User: The target is an ABM domain-containing protein from Mycoplasmatota: MIFAKATLYQVKEEKLKGFVDYMFILTKKTRMLSNNLSFEYGFNGKDIILFERWTSLQEYENHIKTQEYSKELSTLKKMSRGVVVLYSMDTLS

The starting binder is a nanobody: QVQLVESGGGLVQVGGSLRLSCVVSGSYSSVSILGWYRQAPGKRREMVADITSGGITDYAGSVKGRFTISRDNAKKTSYLQMNNVKPEDTGVYYCRLEGDGVYWGQGTQVTVSS

Predicted complex (target, then binder):
């Protein structure tokens, strides 16, 4: 089953420019992974919503446990006053 | 109220150079992504280059090394420097802004002649 997740990043106002620069680079890197089906973000006011689709939940979990990706997730969180998971699910079709 | 106006299009010979400009007017977020897209007859509109307000760039593989995107945040302008142009670069070039919304210019024609 394809795994789908959306995350709202409530980005600190003074960090927004850097967050968008960082996310731009992270998007390019992530889309190169064979198990990533989509990795897209957009503005929601001054906040950022990230949409991801992966070949499976297991592949997503394997990815986020890598040291490199853990550092990238930590960086996004530090630039944010809050991080909210909007949905996290296996897709039924 | 956001408007994008492209300029600098025209006829250019194969191997030549051309510089496109896009002036953005109206009220929009200072944190934004400016881009250039193009559409050849009978083809889909495709990304050519993007640039963040922090200056981070990305290019389509077909133009990398030949085209350069830049922006002047104070002038609210993006530029596309097209060098060593090829017949495949012929098309209508559109400026795109992504911030609080997505905005497109009207397009400027680039024609590469041999």
């Amino acid at each position: 089953m394809i795994f789908a997740k959306a995350t709202l990043y409530q980005v600190k106002e003074e960090k927004l420019k850097g967050f968008v620069d960082y996310m731009f680079i992270l998007t390019k890197k992530t889309r190169m992974l064979s198990n990533n089906l989509s990795f897209e973000y957009g503005f929601n006011g001054k906040d950022i919503i990230l949409f991801e689709r992966w070949t499976s939940l297991q592949e997503y979990e394997n990815h986020i446990k890598t040291q490199e990706y853990s550092k990238e997730l930590s960086t996004l969180k530090k630039m944010s006053r809050g991080v909210v998971v909007l949905y996290s699910m296996d897709t039924l079709s | 109220q956001v408007q994008l106006v492209e300029s600098g299009g025209g006829l250019v010979q194969v191997g030549g150079s051309l510089r496109l400009s896009c002036v953005v007017s109206g009220s929009y977020s200072s944190v934004s992504i400016l881009g250039w897209y193009r559409q050849a007859p009978g083809k889909r509109r495709e990304m050519v280059a993007d640039i963040t307000s922090g200056g981070i760039t990305d290019y389509a593989g077909s133009v990398k090394g030949r085209f350069t995107i830049s922006r002047d945040n104070a002038k609210k302008t993006s530029y596309l420097q097209m060098n060593n142009v090829k017949p495949e670069d012929t098309g209508v070039y559109y400026c795109r802004l992504e911030g609080d919304g997505v905005y497109w210019g009207q397009g400027t024609q680039v024609t590469v002649s041999s």

Where do they meet?

Expert: Numbering each chain sequentially, the binder's CDR1 and CDR2 cover a helical stretch of the target around Val20, Asp21, Phe24 and Lys28, while CDR3 reaches its strand residue Phe43. Nothing here is measured; all structures and binding effects are predictions. Each trial edits the reference, the best design so far.

User: Would Gly54 to Asn, Thr57 to Asp and Asp100 to Thr together be a gain or a loss?

Expert: A large predicted loss, with no reliable pose. The original residues only graze the target, and no single edit can be blamed.

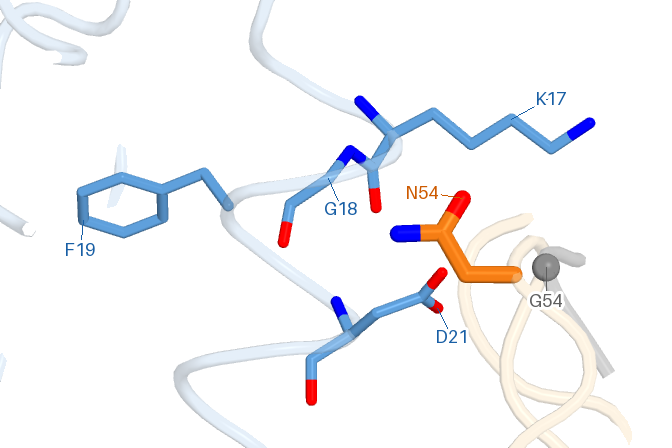
Gly54 to Asn, overlaid on the reference pose near target Lys17 and Asp21, with the old residue gray, the new orange and the target blue. The close-ups each come from a single predicted structure, whose polar contacts are dashed; some don't hold up in repeat predictions, and the text doesn't count them.

User: Are Ile33 to Val, Ile56 to Leu and Gly99 to Phe bad news for binding?

Expert: Yes, very bad: the predicted complex becomes uncertain. Both isoleucines lie against target Phe24 in the reference, and Gly99 skims Phe43. Lost packing or added bulk could be responsible.

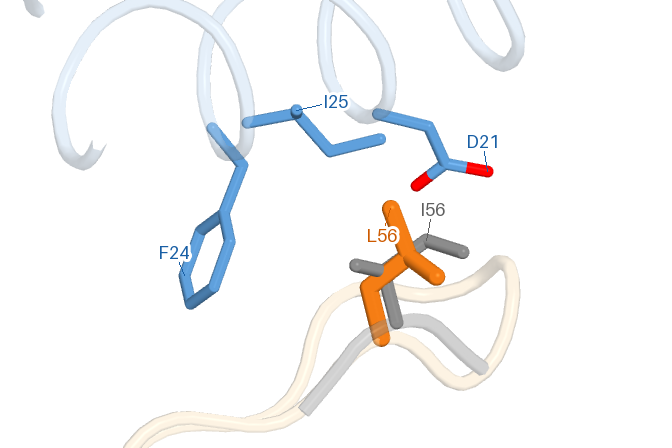
Ile56 to Leu beside target Asp21, Phe24 and Ile25.

User: Describe Asp50 to Gly, Ser53 to Glu and Asp58 to Trp.

Expert: Decline, and a steep one, with no dependable pose predicted. Both aspartates originally touch target Phe24, and Asp58 forms a salt bridge with Lys28. Removing both acids may leave that lysine without a partner.

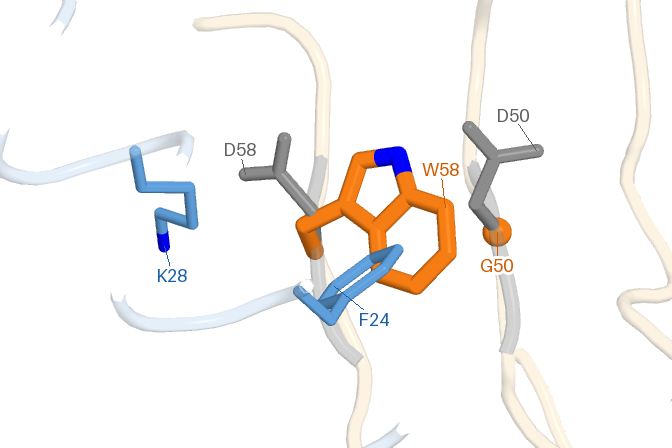
Asp58 to Trp and Asp50 to Gly, overlaid on the reference pose near target Phe24 and Lys28.

User: True or false: with Gly54 to Arg, the binder falls short of the reference.

Expert: True; predicted binding is far worse, with no settled pose. This CDR2 glycine sits by target Lys17 and Asp21, perhaps with no room for a long side chain.

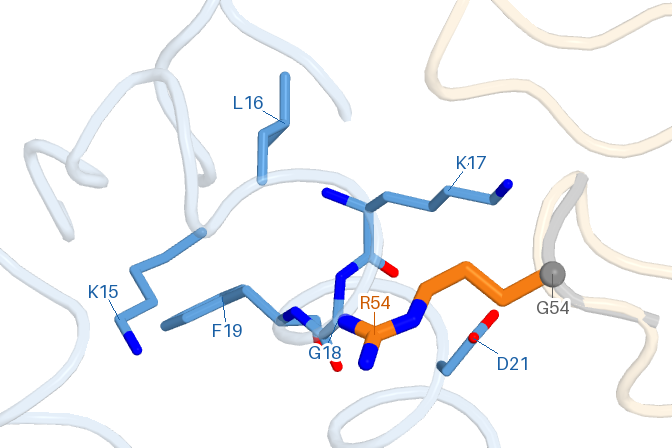
Gly54 to Arg, overlaid on the reference pose near target Lys17 and Asp21.

User: What happens with Thr52 to Ser, Gly54 to Asn and Ile56 to Val?

Expert: Predicted binding gets much weaker, and the pose is unresolved. The edits trim two contacts with target Phe24, but replacing Gly54 might be enough by itself.

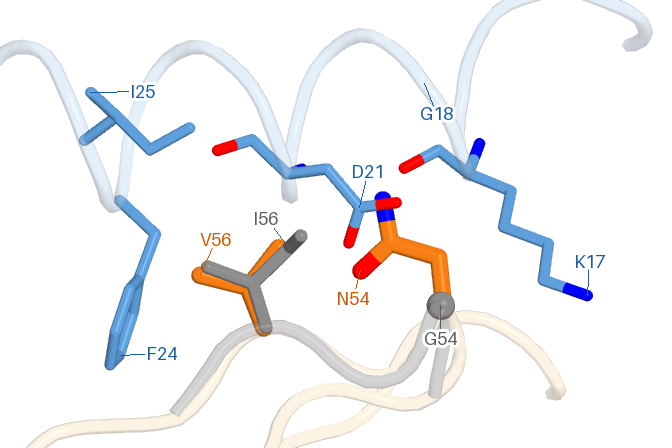
Ile56 to Val and Gly54 to Asn, overlaid on the reference pose near target Lys17, Asp21 and Phe24.

User: How does Asp58 to Lys stack up against the reference?

Expert: Far behind, with no convincing predicted pose. The salt bridge partner of target Lys28 becomes a positive charge, which probably repels it.

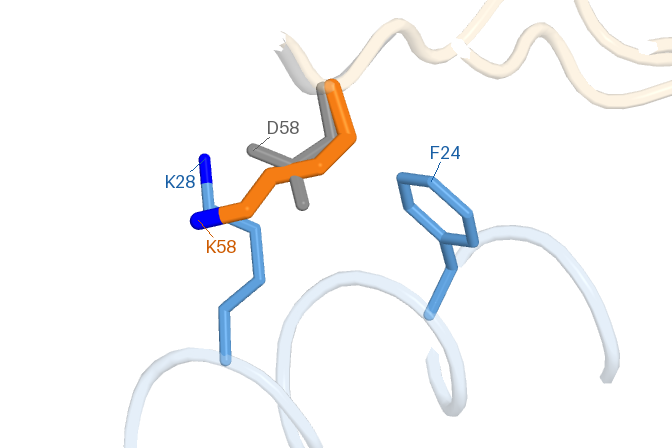
Asp58 to Lys, overlaid on the reference pose near target Phe24 and Lys28.

User: Would Val31 to Tyr with Ser53 to Asp be a gain or a loss?

Expert: A large predicted loss, leaving the pose in doubt. Val31 nestles among target Leu16, Lys17, Val20 and Phe43, where tyrosine may not fit, though the acid introduced near Lys17 could also matter.

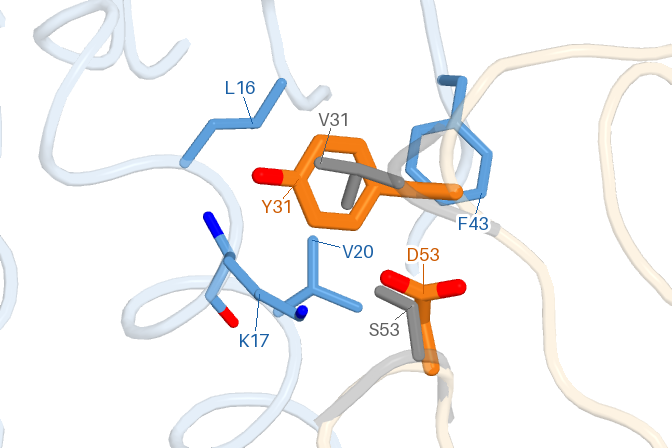
Val31 to Tyr and Ser53 to Asp near target Leu16, Lys17, Val20 and Phe43.

User: Are Leu34 to Met, Asp58 to Trp and Asp100 to Tyr bad news?

Expert: No, good news in the predictions, and this becomes the reference. Trp58 keeps target Phe24 and Lys28 and adds Ile25 and Met32, while binder Asp50 takes over the salt bridge. Tyr100 rests on target Phe43 as binder Glu98 withdraws; position 34 makes no lasting contact either way. The aromatics plausibly cover more nonpolar surface, but the credit cannot be divided.

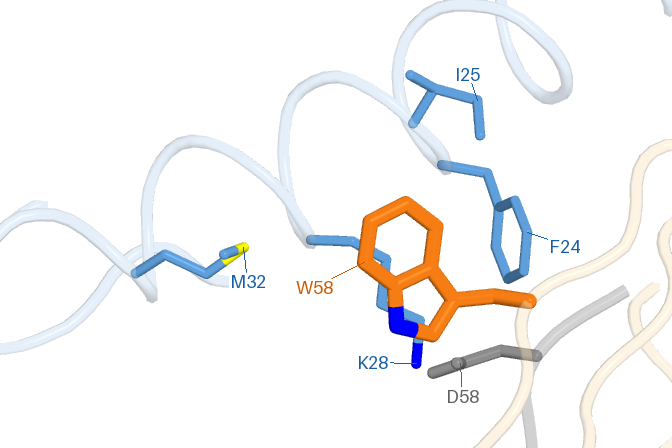
Asp58 to Trp beside target Phe24, Ile25, Lys28 and Met32.

User: Describe Thr52 to Arg.

Expert: Decline, a severe one, with no trustworthy pose predicted. Thr52 hydrogen-bonds to target Asp21 and lies against Phe24. Arginine is probably too long for that spot, despite its complementary charge.

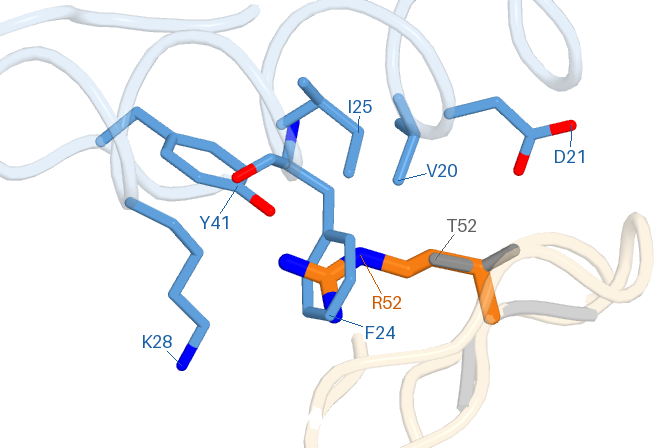
Thr52 to Arg, overlaid on the reference pose near target Asp21 and Phe24.

User: True or false: Ile56 to Lys binds less well than the reference.

Expert: False; it is predicted to bind about as well. Lysine loses target Ile25 but keeps Asp21 and Phe24, perhaps through its hydrocarbon stem. The reference keeps Ile56.

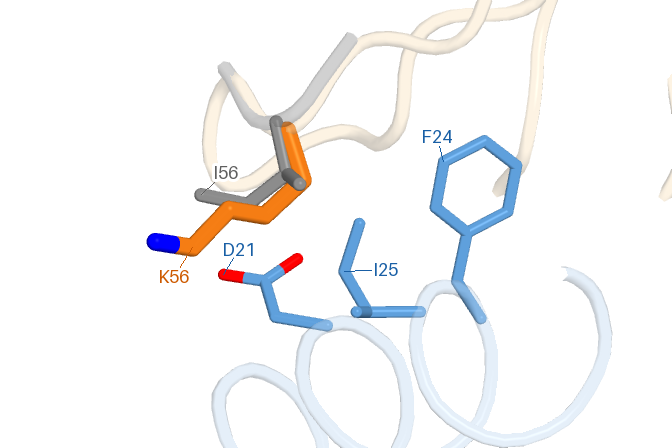
Ile56 to Lys beside target Asp21, Phe24 and Ile25.

User: What happens if we go with Asp50 to Glu?

Expert: Predicted binding improves, so the edit is kept. Both acids touch target Phe24 and pair with Lys28. The extra carbon may ease that reach, although the contacts show no difference.

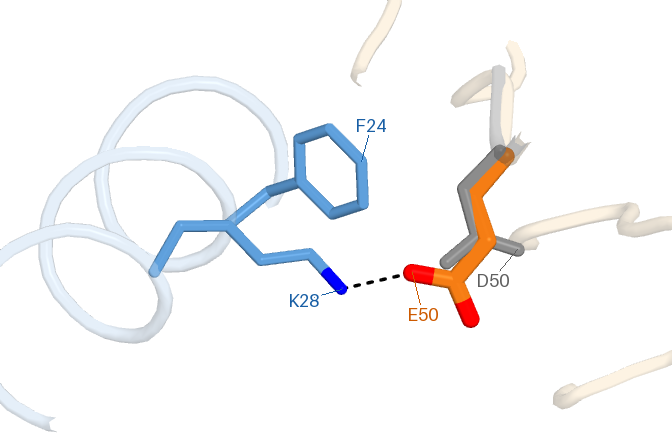
Asp50 to Glu beside target Phe24 and Lys28.

User: How does Ile56 to Val alone stack up?

Expert: Roughly level in the predictions, so the reference stands. Valine still meets target Asp21, Phe24 and Ile25, suggesting that isoleucine's extra carbon is dispensable.

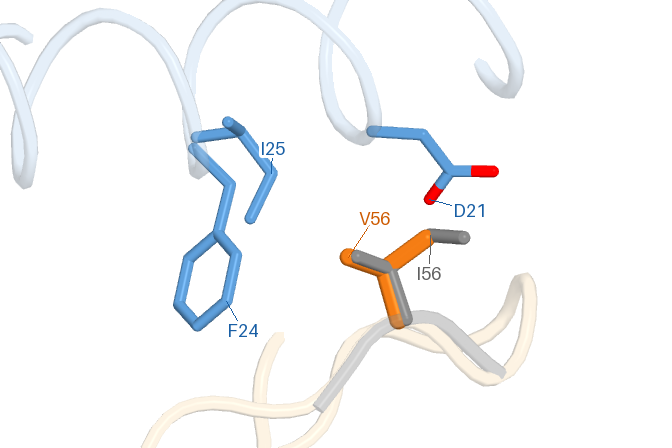
Ile56 to Val beside target Asp21, Phe24 and Ile25.

User: Would Ser53 to Thr with Ile56 to Val be a gain or a loss?

Expert: A predicted gain, and both edits carry forward. Ser53 only brushes target Lys17, whereas Thr53 presses against it. Val56 keeps the same partners and is neutral alone, so threonine's added methyl is the likely cause.

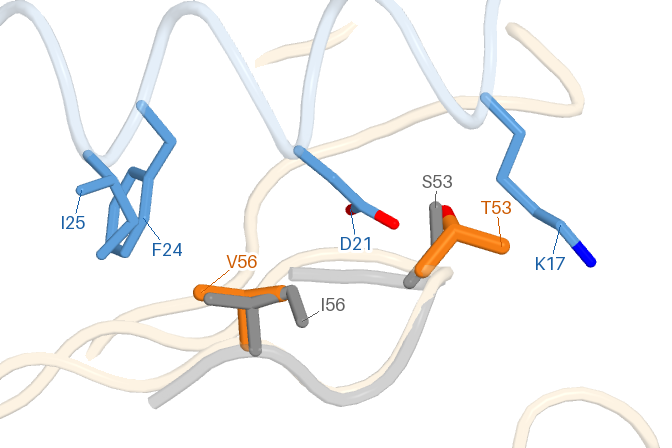
Ile56 to Val and Ser53 to Thr beside target Lys17, Asp21, Phe24 and Ile25.

User: Is Ile33 to Tyr bad news?

Expert: Yes, predicted binding is far worse. Tyrosine keeps target Phe24 and gains a hydrogen bond to Tyr41, but loses Val20. The new bond apparently cannot replace a snug nonpolar fit.

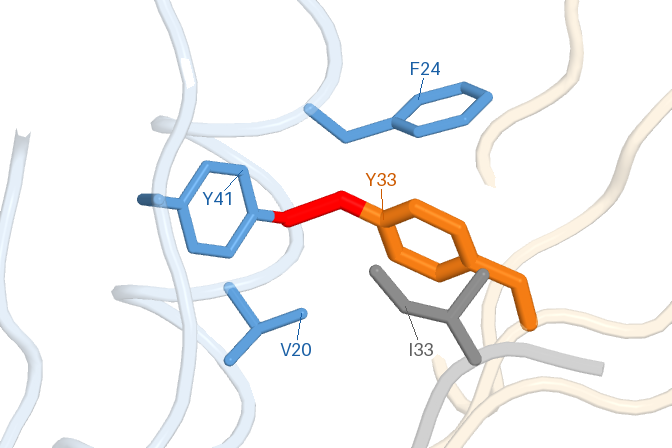
Ile33 to Tyr beside target Val20, Phe24 and Tyr41.

User: Describe Gly54 to Leu.

Expert: Decline, a sharp one, with the predicted pose uncertain. Leucine fails near target Lys17 and Asp21 just as arginine does, suggesting a need for glycine's small size or backbone flexibility.

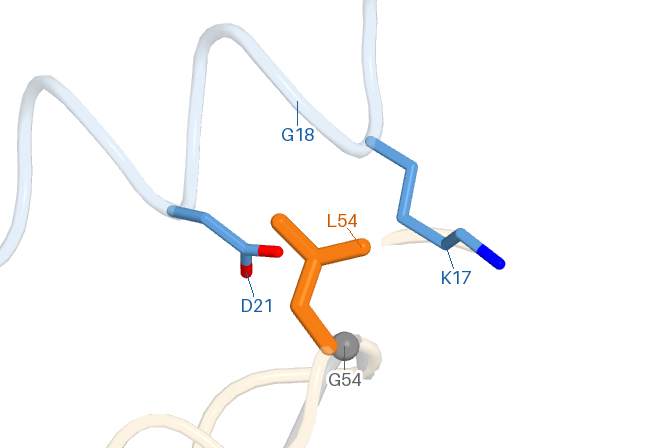
Gly54 to Leu, overlaid on the reference pose near target Lys17 and Asp21.

User: True or false: Glu98 to Lys binds less well than the reference.

Expert: False; it is predicted to bind better and becomes the reference. In CDR3, Glu98 only skims target Tyr41, Gly42 and Phe43, and Lys98 has no consistent partner, so the contacts do not explain the gain.

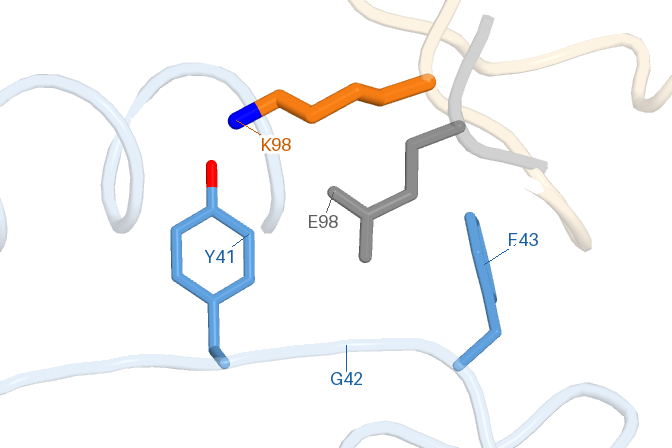
Glu98 to Lys near target Tyr41, Gly42 and Phe43.

User: What happens with Ile33 to Arg and Gly54 to Val?

Expert: Predicted binding gets much weaker, with no credible pose. Arginine puts a charge where Ile33 meets target Val20 and Phe24, and valine replaces the sensitive glycine. Either could suffice.

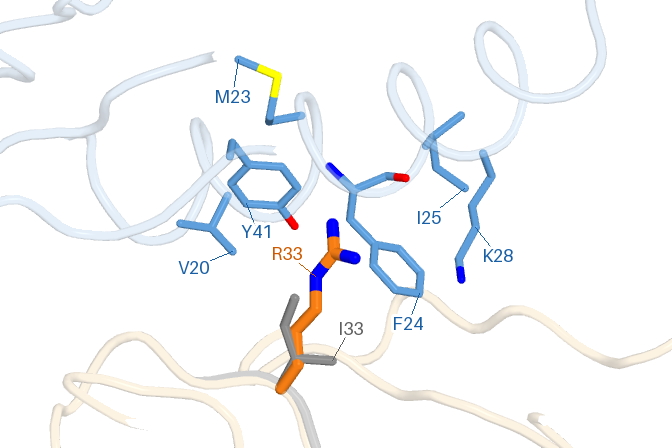
Ile33 to Arg, overlaid on the reference pose near target Val20, Phe24 and Tyr41.

User: Which design comes out best?

Expert: The one carrying Met34, Glu50, Thr53, Val56, Trp58, Lys98 and Tyr100, with a confidently modelled interface and far better predicted binding than the start: QVQLVESGGGLVQVGGSLRLSCVVSGSYSSVSIMGWYRQAPGKRREMVAEITTGGVTWYAGSVKGRFTISRDNAKKTSYLQMNNVKPEDTGVYYCRLKGYGVYWGQGTQVTVSS

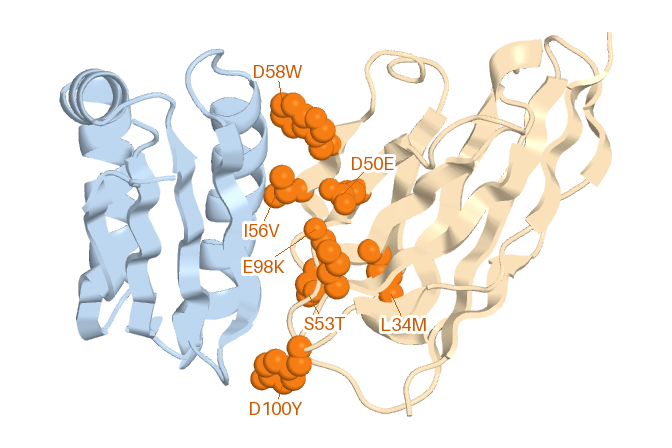
The final complex, with the target pale blue, the binder pale orange and the changed side chains as orange spheres.

User: What does this target want from a binder?

Expert: The predictions favor nonpolar cover around target Val20 and Phe24, with polar partners for Asp21 and Lys28. On the binder, that means compact aliphatic Val31 and Ile33, hydrogen-bonding Thr52, and an acid facing Lys28, preferably Glu50. Thr53 adds packing on target Lys17, while binder position 56 accepts isoleucine, valine or lysine. Trp58 and Tyr100 extend the interface to target Met32 and Phe43, though their gain appears only in combination. Lys98 is favored for unclear reasons.

The predictions argue against replacing binder Gly54, adding bulk at 33 or 52, putting lysine at 58, and probably leaving target Lys28 without an acidic partner.